The target is [ribosomal protein bS18]-alanine N-acetyltransferase from Gammaproteobacteria: MMPISLMSIEHLDKIHKIDQETNPSPWSFENLKSSLEVGHHGLVSLKNDKVIGFAMFSALPPECHILNIAVDKEYQGMGEGSLLLKYVLKQSKAMRIKKISLEVRINNLKAINFYKSFGFTEDAIRDKYYPGNPREDALLMSTAI

The starting design is an 83-residue minibinder: MTEEEKEKFEKLIKIAEEAAKELPEEDQKEAKKYLEEKKKKMGKESIFQHFFDLERYFFIGLDGKPREKAFAKFRNEAKKALS

This is the structural model for those sequences.
Amino acid sequence: MMPISLMSIEHLDKIHKIDQETNPSPWSFENLKSSLEVGHHGLVSLKNDKVIGFAMFSALPPECHILNIAVDKEYQGMGEGSLLLKYVLKQSKAMRIKKISLEVRINNLKAINFYKSFGFTEDAIRDKYYPGNPREDALLMSTAI
Amino acid sequence: MTEEEKEKFEKLIKIAEEAAKELPEEDQKEAKKYLEEKKKKMGKESIFQHFFDLERYFFIGLDGKPREKAFAKFRNEAKKALS
């Protein structure tokens, strides 16, 4: 089986669980479903037919924006996030994307360093972007491809 | 921002204003405030970033509450306007 597959409806329950366990502001199941229905792009990472990670992105060529990328906590640190991101880049190039952007929580240094290792650079700080008490700033990052 | 990008931004904002009418009434006032602030940032970001921001606002930006009707309306019309 291929380690990375296109996301589909039957993956959403597992994706929702991963998001709830990894995302401080998780998406509802209905948001995940609506994202697929409106034509956002999704990839899943599979191990022994189990979804262990996912990525979702919105494309408007020549740009795209990564909406969410996550790996099941039990499988983190094994290169699965890197593999997911590599496939997002690969699919984006096939769609004639020239620039990929994302937001990340300003204090998530691990994620920021991960994106920098793929050539992402810091573009701007988005004040009070993420919900919470207090609300948290986001770092807007991008890379040319 | 080019003149072409200004026209696209104005279309994008108008589409967002119409999509906001699909929100529950308690959210419409907050959305109006958000859109007024977005207008002030027209030249600070690319048209693509404005699109992604607005898309995400209707998707999860209202304190994580799904607003599926407004989201679908915005995305559908905005993609046409920017294509």
């Amino acid at each position: 089986m291929m380690p990375i597959s296109l996301m589909s409806i039957e993956h959403l329950d597992k994706i929702h669980k991963i998001d709830q366990e990894t995302n401080p502001s998780p998406w509802s199941f209905e948001n995940l479903k609506s994202s697929l229905e409106v034509g956002h792009h999704g990839l899943v990472s599979l191990k022994n037919d189990k979804v262990i990670g996912f990525a979702m992105f919105s494309a408007l060529p020549p740009e795209c924006h990564i909406l969410n990328i996550a790996v099941d906590k039990e499988y983190q640190g094994m290169g699965e996030g890197s593999l997911l991101l590599k496939y997002v880049l690969k699919q984006s190039k096939a769609m004639r994307i020239k620039k990929i952007s994302l937001e990340v929580r300003i204090n998530n240094l691990k994620a920021i360093n991960f994106y920098k290792s793929f050539g992402f650079t810091e573009d701007a700080i988005r004040d009070k972007y993420y919900p919470g008490n207090p609300r948290e700033d986001a770092l807007l990052m991008s890379t040319a491809i | 921002m080019t003149e072409e990008e200004k026209e696209k931004f104005e279309k994008l904002i108008k589409i967002a204003e119409e999509a906001a009418k699909e929100l529950p009434e308690e959210d419409q006032k907050e959305a109006k405030k958000y859109l007024e602030e977005k207008k002030k940032k027209m030249g600070k970001e690319s048209i693509f970033q404005h699109f992604f921001d607005l898309e995400r606002y209707f998707f999860i930006g209202l304190d994580g509450k799904p607003r599926e009707k407004a989201f679908a309306k915005f995305r559908n019309e905005a993609k046409k306007a920017l294509s």

The site spans a helical stretch of the target (Glu30 to Val38), strands bearing Ser58, Leu60, His65, Glu103 and Arg126, and loops bearing Trp27, His40 and Tyr129. The binder meets it mainly through its third and fourth helices. All structures here, and all gains, losses and neutral effects, are computational estimates rather than measurements. Each design is compared with the baseline, the best design up to that point.

## Design 1: positions 48 and 55

Glutamate goes in place of the binder's Phe48, which rests on target Leu60, Pro62 and Glu63, and proline in place of Glu55, which hydrogen-bonds to target His40 and Ser58. The prediction: probably a far worse binder. No reliable bound arrangement emerges. Glutamate may be repelled by Glu63, and proline may distort the third helix.

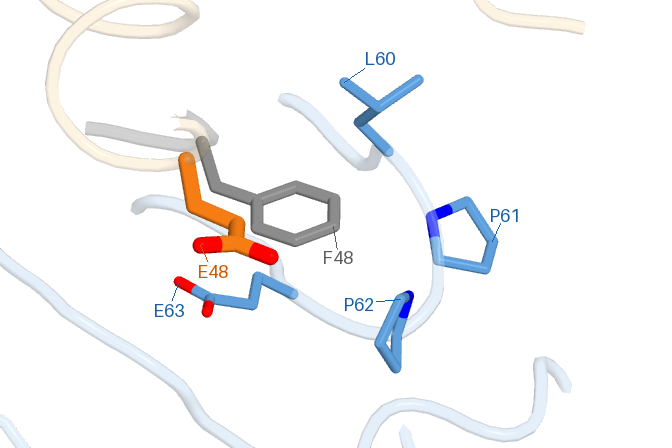
Glutamate at 48, laid onto the earlier pose, near Leu60, Pro62 and Glu63 (old side chain gray, new orange, target blue). Dashes in these pictures mark polar contacts in a single prediction; the text counts only contacts that most of the models share.

## Design 2: positions 63 and 68

Isoleucine goes in place of the binder's Asp63, salt-bridged to target Arg135, and arginine in place of Glu68, which hydrogen-bonds to target Ser34 near the like-charged Glu30. With these mutations, predicted binding appears unaffected. Ile63 finds no lasting partner and Arg68 only grazes Ser34, suggesting that the original polar contacts are dispensable.

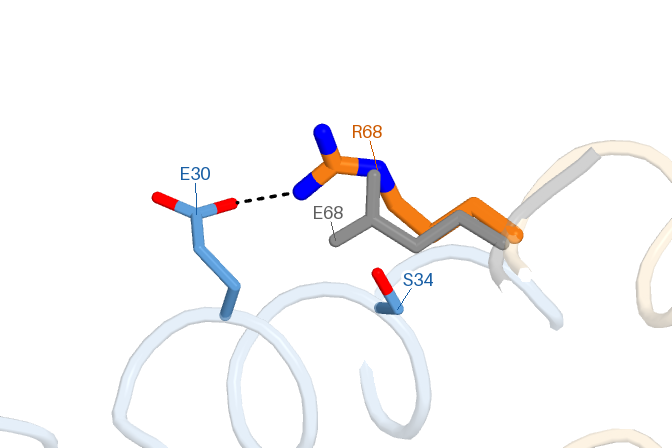
Arginine at 68 with target Glu30 and Ser34.

## Design 3: positions 51, 56 and 68

Methionine goes in place of both Phe51, which lies against target Leu60, and Arg56, which engages target Glu103 and Tyr129; glutamine goes in place of Glu68. The variant is expected to fall short of the baseline. Its placement is uncertain, but losing an aromatic ring and a salt bridge could each contribute.

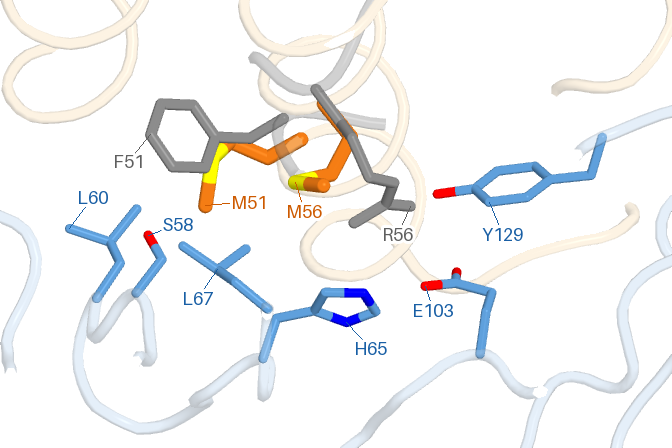
Methionines at 51 and 56 with target Leu60, Glu103 and Tyr129.

## Design 4: positions 45, 52 and 75

Lysine goes in place of Glu45, salt-bridged to target Arg126. Glutamate goes in place of Phe52, nestled among target Ser58, Leu60, Glu63, Cys64 and His65, and serine in place of Arg75, which bonds to target Val38 and Ser58. The model flags a possible large affinity loss and cannot settle the complex. Burying a charge at 52 is one plausible cost.

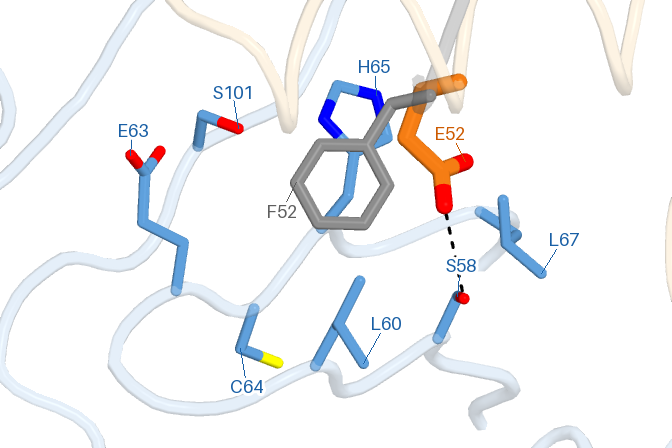
Glutamate at 52 with target Ser58, Leu60 and His65.

## Design 5: positions 45 and 52

Asparagine goes in place of Glu45, the partner of target Arg126, and glutamine in place of the enclosed Phe52. The prediction: probably a much weaker binder. Again no dependable complex emerges. Both replacements are uncharged, so losing the ring or the salt bridge may be damaging in itself.

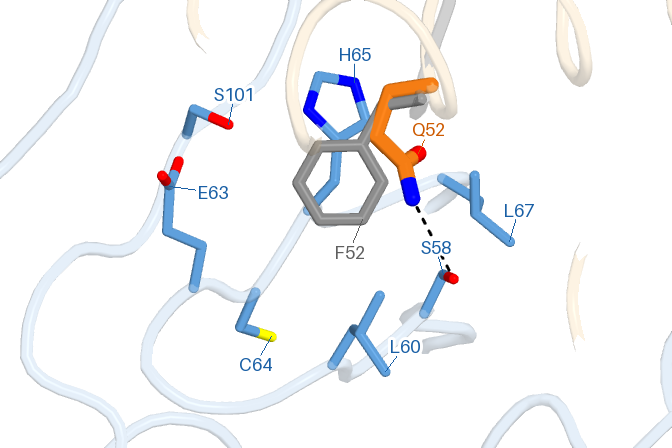
Glutamine at 52 with target Ser58, Leu60 and His65.

## Design 6: positions 48 and 75

Tyrosine goes in place of both Phe48, on target Leu60, Pro62 and Glu63, and Arg75, beside target Val38 and Ser58. In their presence, modelled binding appears enhanced, and both tyrosines enter the baseline.

Tyr48 keeps the same neighbors, Tyr75 lies against Val38 and His40, and the binder's Lys79 gains a hydrogen bond to the backbone of target Ala59. Better packing may outweigh the loss of Arg56's salt bridge, though neither mutation can be credited alone.

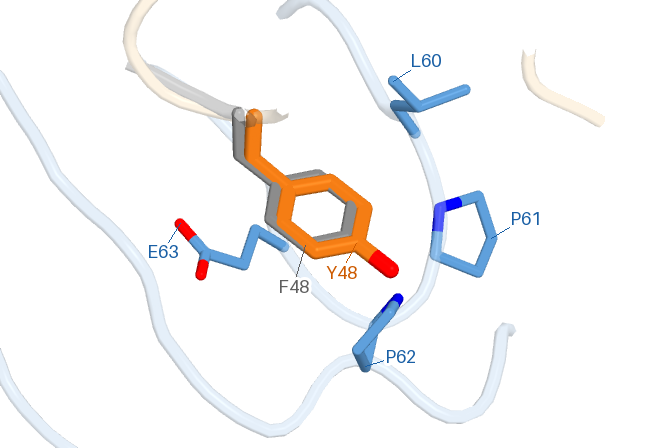
Tyrosine at 48 with target Leu60, Pro62 and Glu63.

## Design 7: positions 51 and 63

Methionine goes in place of Phe51, on target Leu60, and tyrosine in place of Asp63, which now just brushes target Pro131. The variant is expected to fall far below the baseline. Both new residues contact those same partners, but Lys79's hydrogen bond and binder Phe71's contact with target Ser34 disappear. Flexible methionine may brace the interface less well than a ring.

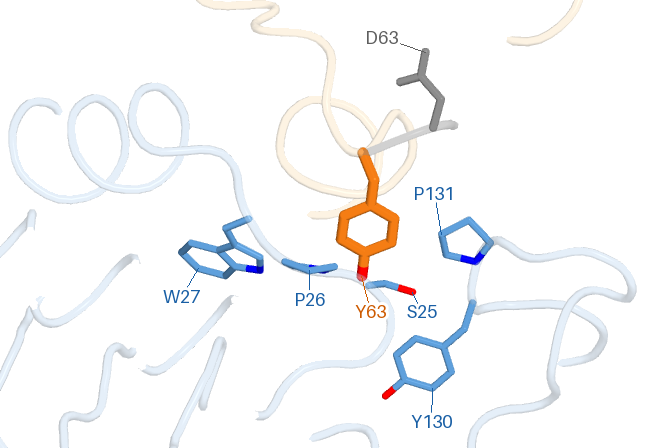
Tyrosine at 63 near target Trp27 and Pro131, with the old binder laid onto the new pose.

## Design 8: positions 55, 56 and 59

Isoleucine goes in place of Glu55, bonded to target His40 and Ser58; aspartate in place of Arg56, on target Tyr129; and leucine in place of Phe59, which covers target Trp27, Asn31 and Ser35. The model flags a possible affinity loss. Ile55 cannot make the hydrogen bonds, Leu59 misses Ser35, and Asp56 sits near the like-charged Glu103. These costs seem to exceed the gains, which include a bond from Asp56 to target His65.

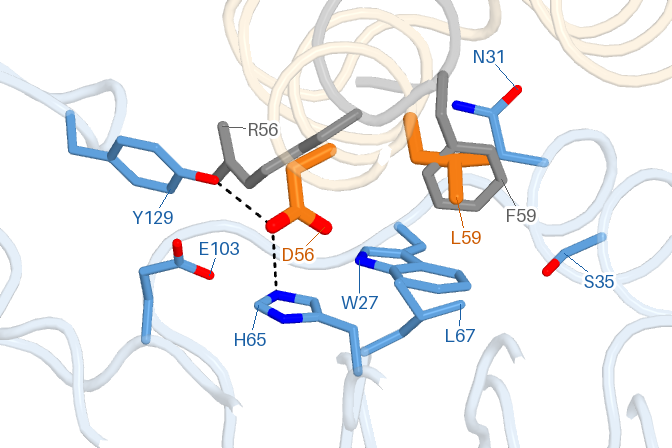
Aspartate at 56 and leucine at 59 with target Trp27, Asn31, Glu103 and Tyr129.

## Design 9: positions 56 and 71

Tryptophan goes in place of Arg56, hydrogen-bonded to target Tyr129, and threonine in place of Phe71, which spans target Ser34, Val38 and His40. The prediction: probably a worse binder. Trp56 reaches Trp27 and Tyr129 without the hydrogen bond, while Thr71 loses steady contact, likely because it is too short.

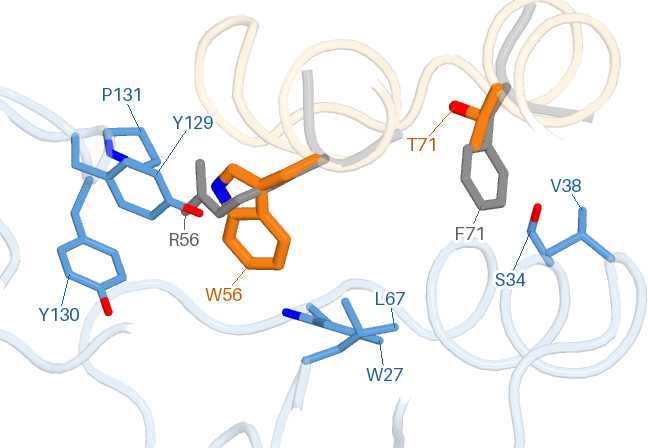
Tryptophan at 56 and threonine at 71 with target Trp27, Val38 and Tyr129.

## Design 10: positions 51 and 83

Histidine goes in place of Phe51, on target Leu60, and glutamate in place of Ser83, which has no regular target partner. With this pair, computed binding appears greatly diminished. His51 still meets Leu60, Glu83 stays unengaged, and Lys79's bond is lost. A polar ring may suit leucine poorly, though the contacts hardly explain so large a drop.

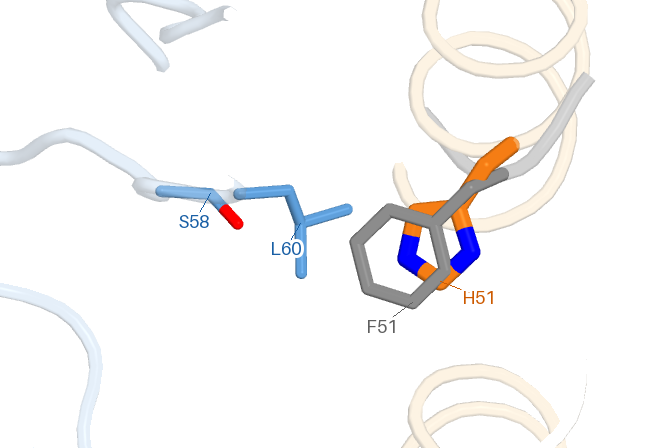
Histidine at 51 with target Ser58 and Leu60.

## Design 11: positions 55 and 68

Proline goes in place of Glu55, the partner of target His40 and Ser58, and alanine in place of Glu68, now against target Glu30. The variant is expected to trail the baseline. Ala68 makes a backbone hydrogen bond to target Asn31, but Pro55 disengages and the binder's Phe59 loses its packing, perhaps because proline disturbs their shared helix.

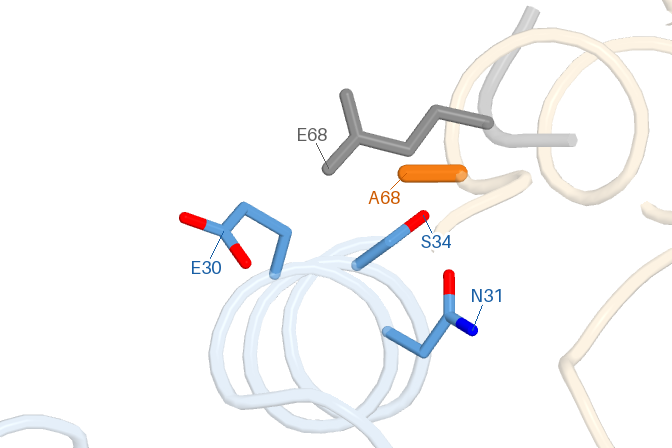
Alanine at 68 with target Glu30, Asn31 and Ser34.

## Design 12: positions 48 and 55

Serine goes in place of Tyr48, on target Leu60, Pro62 and Glu63, and isoleucine in place of the hydrogen-bonding Glu55. The model flags a possible steep affinity loss. Ser48 retains only Glu63, and Ile55 merely skims target His40 and Leu67. Uncovering Leu60 probably compounds the missing hydrogen bonds.

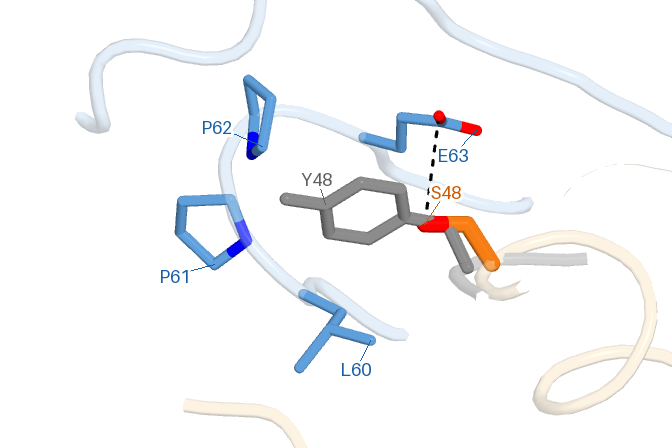
Serine at 48 with target Leu60, Pro62 and Glu63.

## Design 13: positions 48 and 83

Proline goes in place of Tyr48, on that same patch, and asparagine in place of the unengaged Ser83. The prediction: probably a neutral change. Pro48 still contacts target Leu60 and Glu63, and the binder's Ser46 gains a hydrogen bond to Glu63. Proline is often tolerated near a helix's start, and nonpolar contact here may matter more than aromaticity.

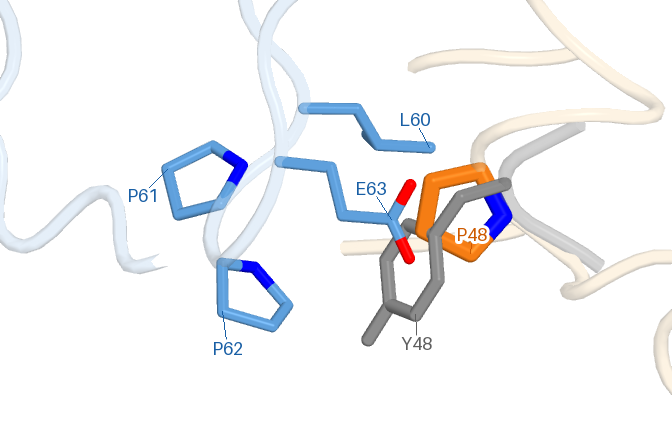
Proline at 48 with target Leu60, Pro62 and Glu63.

## Design 14: positions 52, 53 and 71

Leucine goes in place of the enclosed Phe52, lysine in place of Asp53, salt-bridged to target Arg126, and serine in place of Phe71, on target Ser34, Val38 and His40. Together, they appear to cut predicted binding sharply. The binder has no credible placement. Removing two rings and setting a positive charge near Arg126 could all contribute.

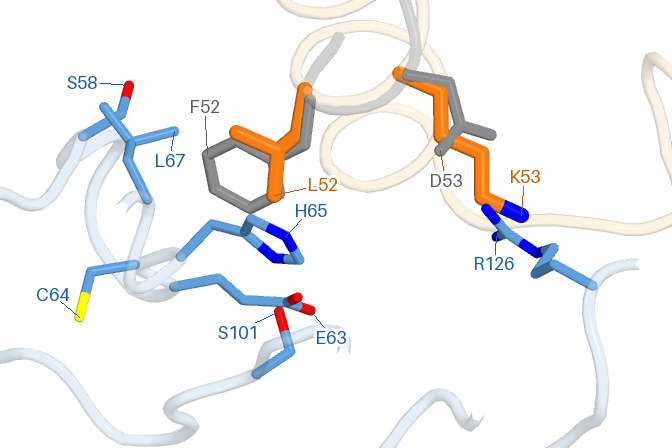
Leucine at 52 and lysine at 53, laid onto the earlier pose, with target Ser58, His65 and Arg126.

## Design 15: positions 38, 49 and 53

Arginine goes in place of both Lys38, which lacks a steady partner, and Gln49, against target Leu140. Glutamate goes in place of Asp53, which pairs with target Arg126 near Glu103. The variant is expected to surpass the baseline, and all three mutations carry forward.

Arg38 stays unengaged, Arg49 keeps Leu140 while approaching the like-charged Arg126, and Glu53 keeps the salt bridge. Longer side chains may fit this mixed-charge patch better, but the contacts offer no clear explanation.

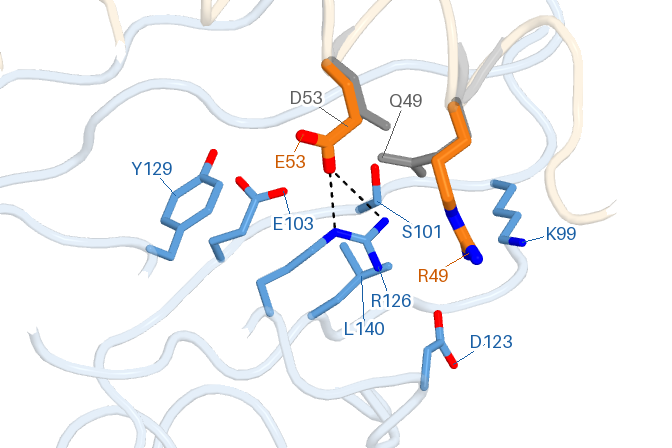
Arginine at 49 and glutamate at 53 with target Glu103, Arg126 and Leu140.

## Design 16: positions 66 and 75

Tyrosine goes in place of Pro66, which grazes target Ser28 and Asn31, and valine in place of Tyr75, on target Val38 and His40. The model flags affinity as possibly unchanged. Tyr66 covers Glu30, Asn31 and Ser34, hydrogen-bonding to the serine, while Val75 keeps only Val38 and Lys79's bond disappears. Gains and losses may cancel.

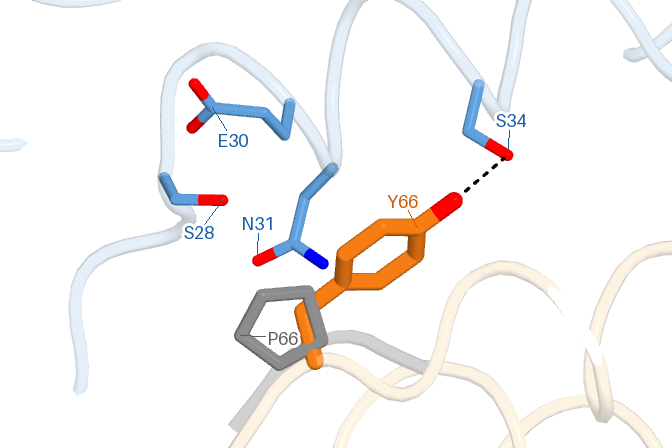
Tyrosine at 66 with target Glu30, Asn31 and Ser34.

## Design 17: positions 55 and 75

Tyrosine goes in place of Glu55, bonded to target His40 and Ser58, and phenylalanine in place of Tyr75, also beside His40. The prediction: probably a far poorer binder. No trustworthy complex emerges. Phenylalanine is the milder change, so suspicion falls on crowding and lost hydrogen bonds at 55.

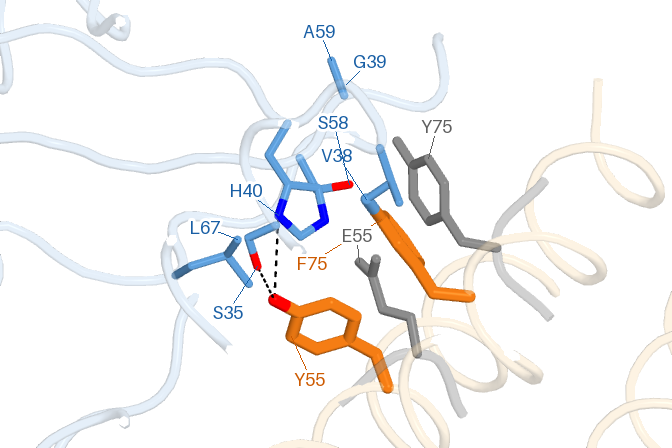
Tyrosine at 55 and phenylalanine at 75 with target Val38, His40 and Ser58.

## Design 18: positions 19 and 68

Isoleucine goes in place of Ala19, which has no steady target contact, and leucine in place of Glu68, against target Glu30. In their presence, predicted binding appears greatly enhanced, and both join the baseline.

Leu68 lies across Glu30, Asn31 and Ser34, and target Tyr129 now hydrogen-bonds to the binder's Glu53 instead of Arg56. Charge relief alone seems insufficient, since designs with arginine, glutamine or alanine at 68 show no predicted gain; leucine's nonpolar bulk may be what helps. Ile19 remains off the interface but could stabilize the binder's fold.

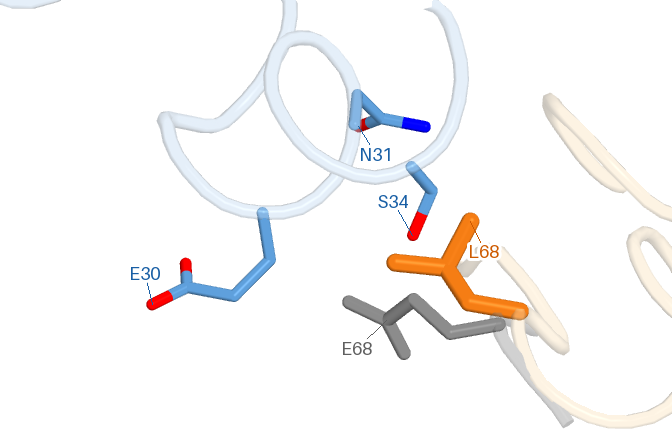
Leucine at 68 with target Glu30, Asn31 and Ser34.

## Design 19: positions 52 and 75

Lysine goes in place of Phe52, among target Ser58, Leu60 and His65, and glycine in place of Tyr75, on target Val38 and His40. The variant is expected to fall far short of the baseline, and its position on the target is unresolved. Lysine likely fills the ring's space poorly, while glycine removes packing and may loosen the fourth helix.

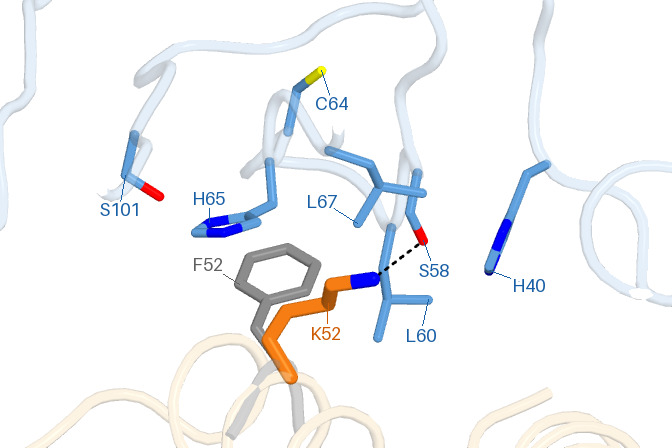
Lysine at 52 with target Ser58, Leu60 and His65.

## What this target wants

The best design overall is design 18: MTEEEKEKFEKLIKIAEEIAKELPEEDQKEAKKYLEERKKKMGKESIYRHFFELERYFFIGLDGKPRLKAFAKFYNEAKKALS

It carries Ile19, Arg38, Tyr48, Arg49, Glu53, Leu68 and Tyr75, and is predicted to bind far better than the starting design, with a confidently modelled interface.

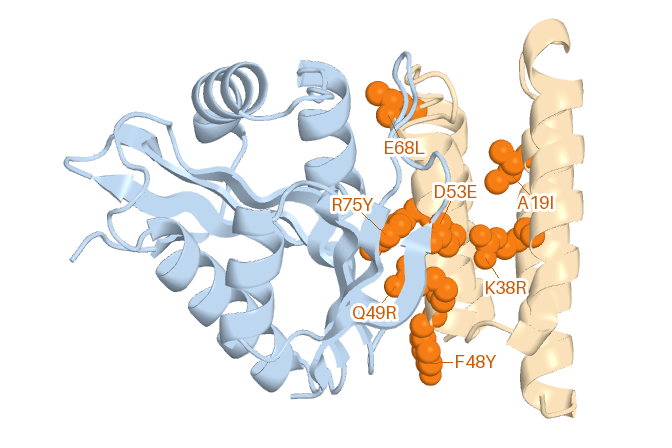
The final complex, target pale blue and binder pale orange, with side chains that differ from the start as orange spheres.

Although mutations are never tested singly, the predictions favor a nonpolar core around target Leu60: phenylalanine at binder positions 51 and 52, and tyrosine at 48, where proline is tolerated. Along the target's helical stretch, they favor phenylalanine at 59 and 71, leucine at 68 and tyrosine at 75.

The favored polar residues are Glu55 for target His40 and Ser58, Arg56 against target Tyr129, and Glu45 and Glu53 for target Arg126. In the final model, the binder's Arg49 also pairs with target Glu103 and hydrogen-bonds to Ser101.

The predictions argue against replacing Phe51, Phe52 or Glu55, shrinking Phe71, putting serine or glutamate at 48, or removing the acids that face Arg126.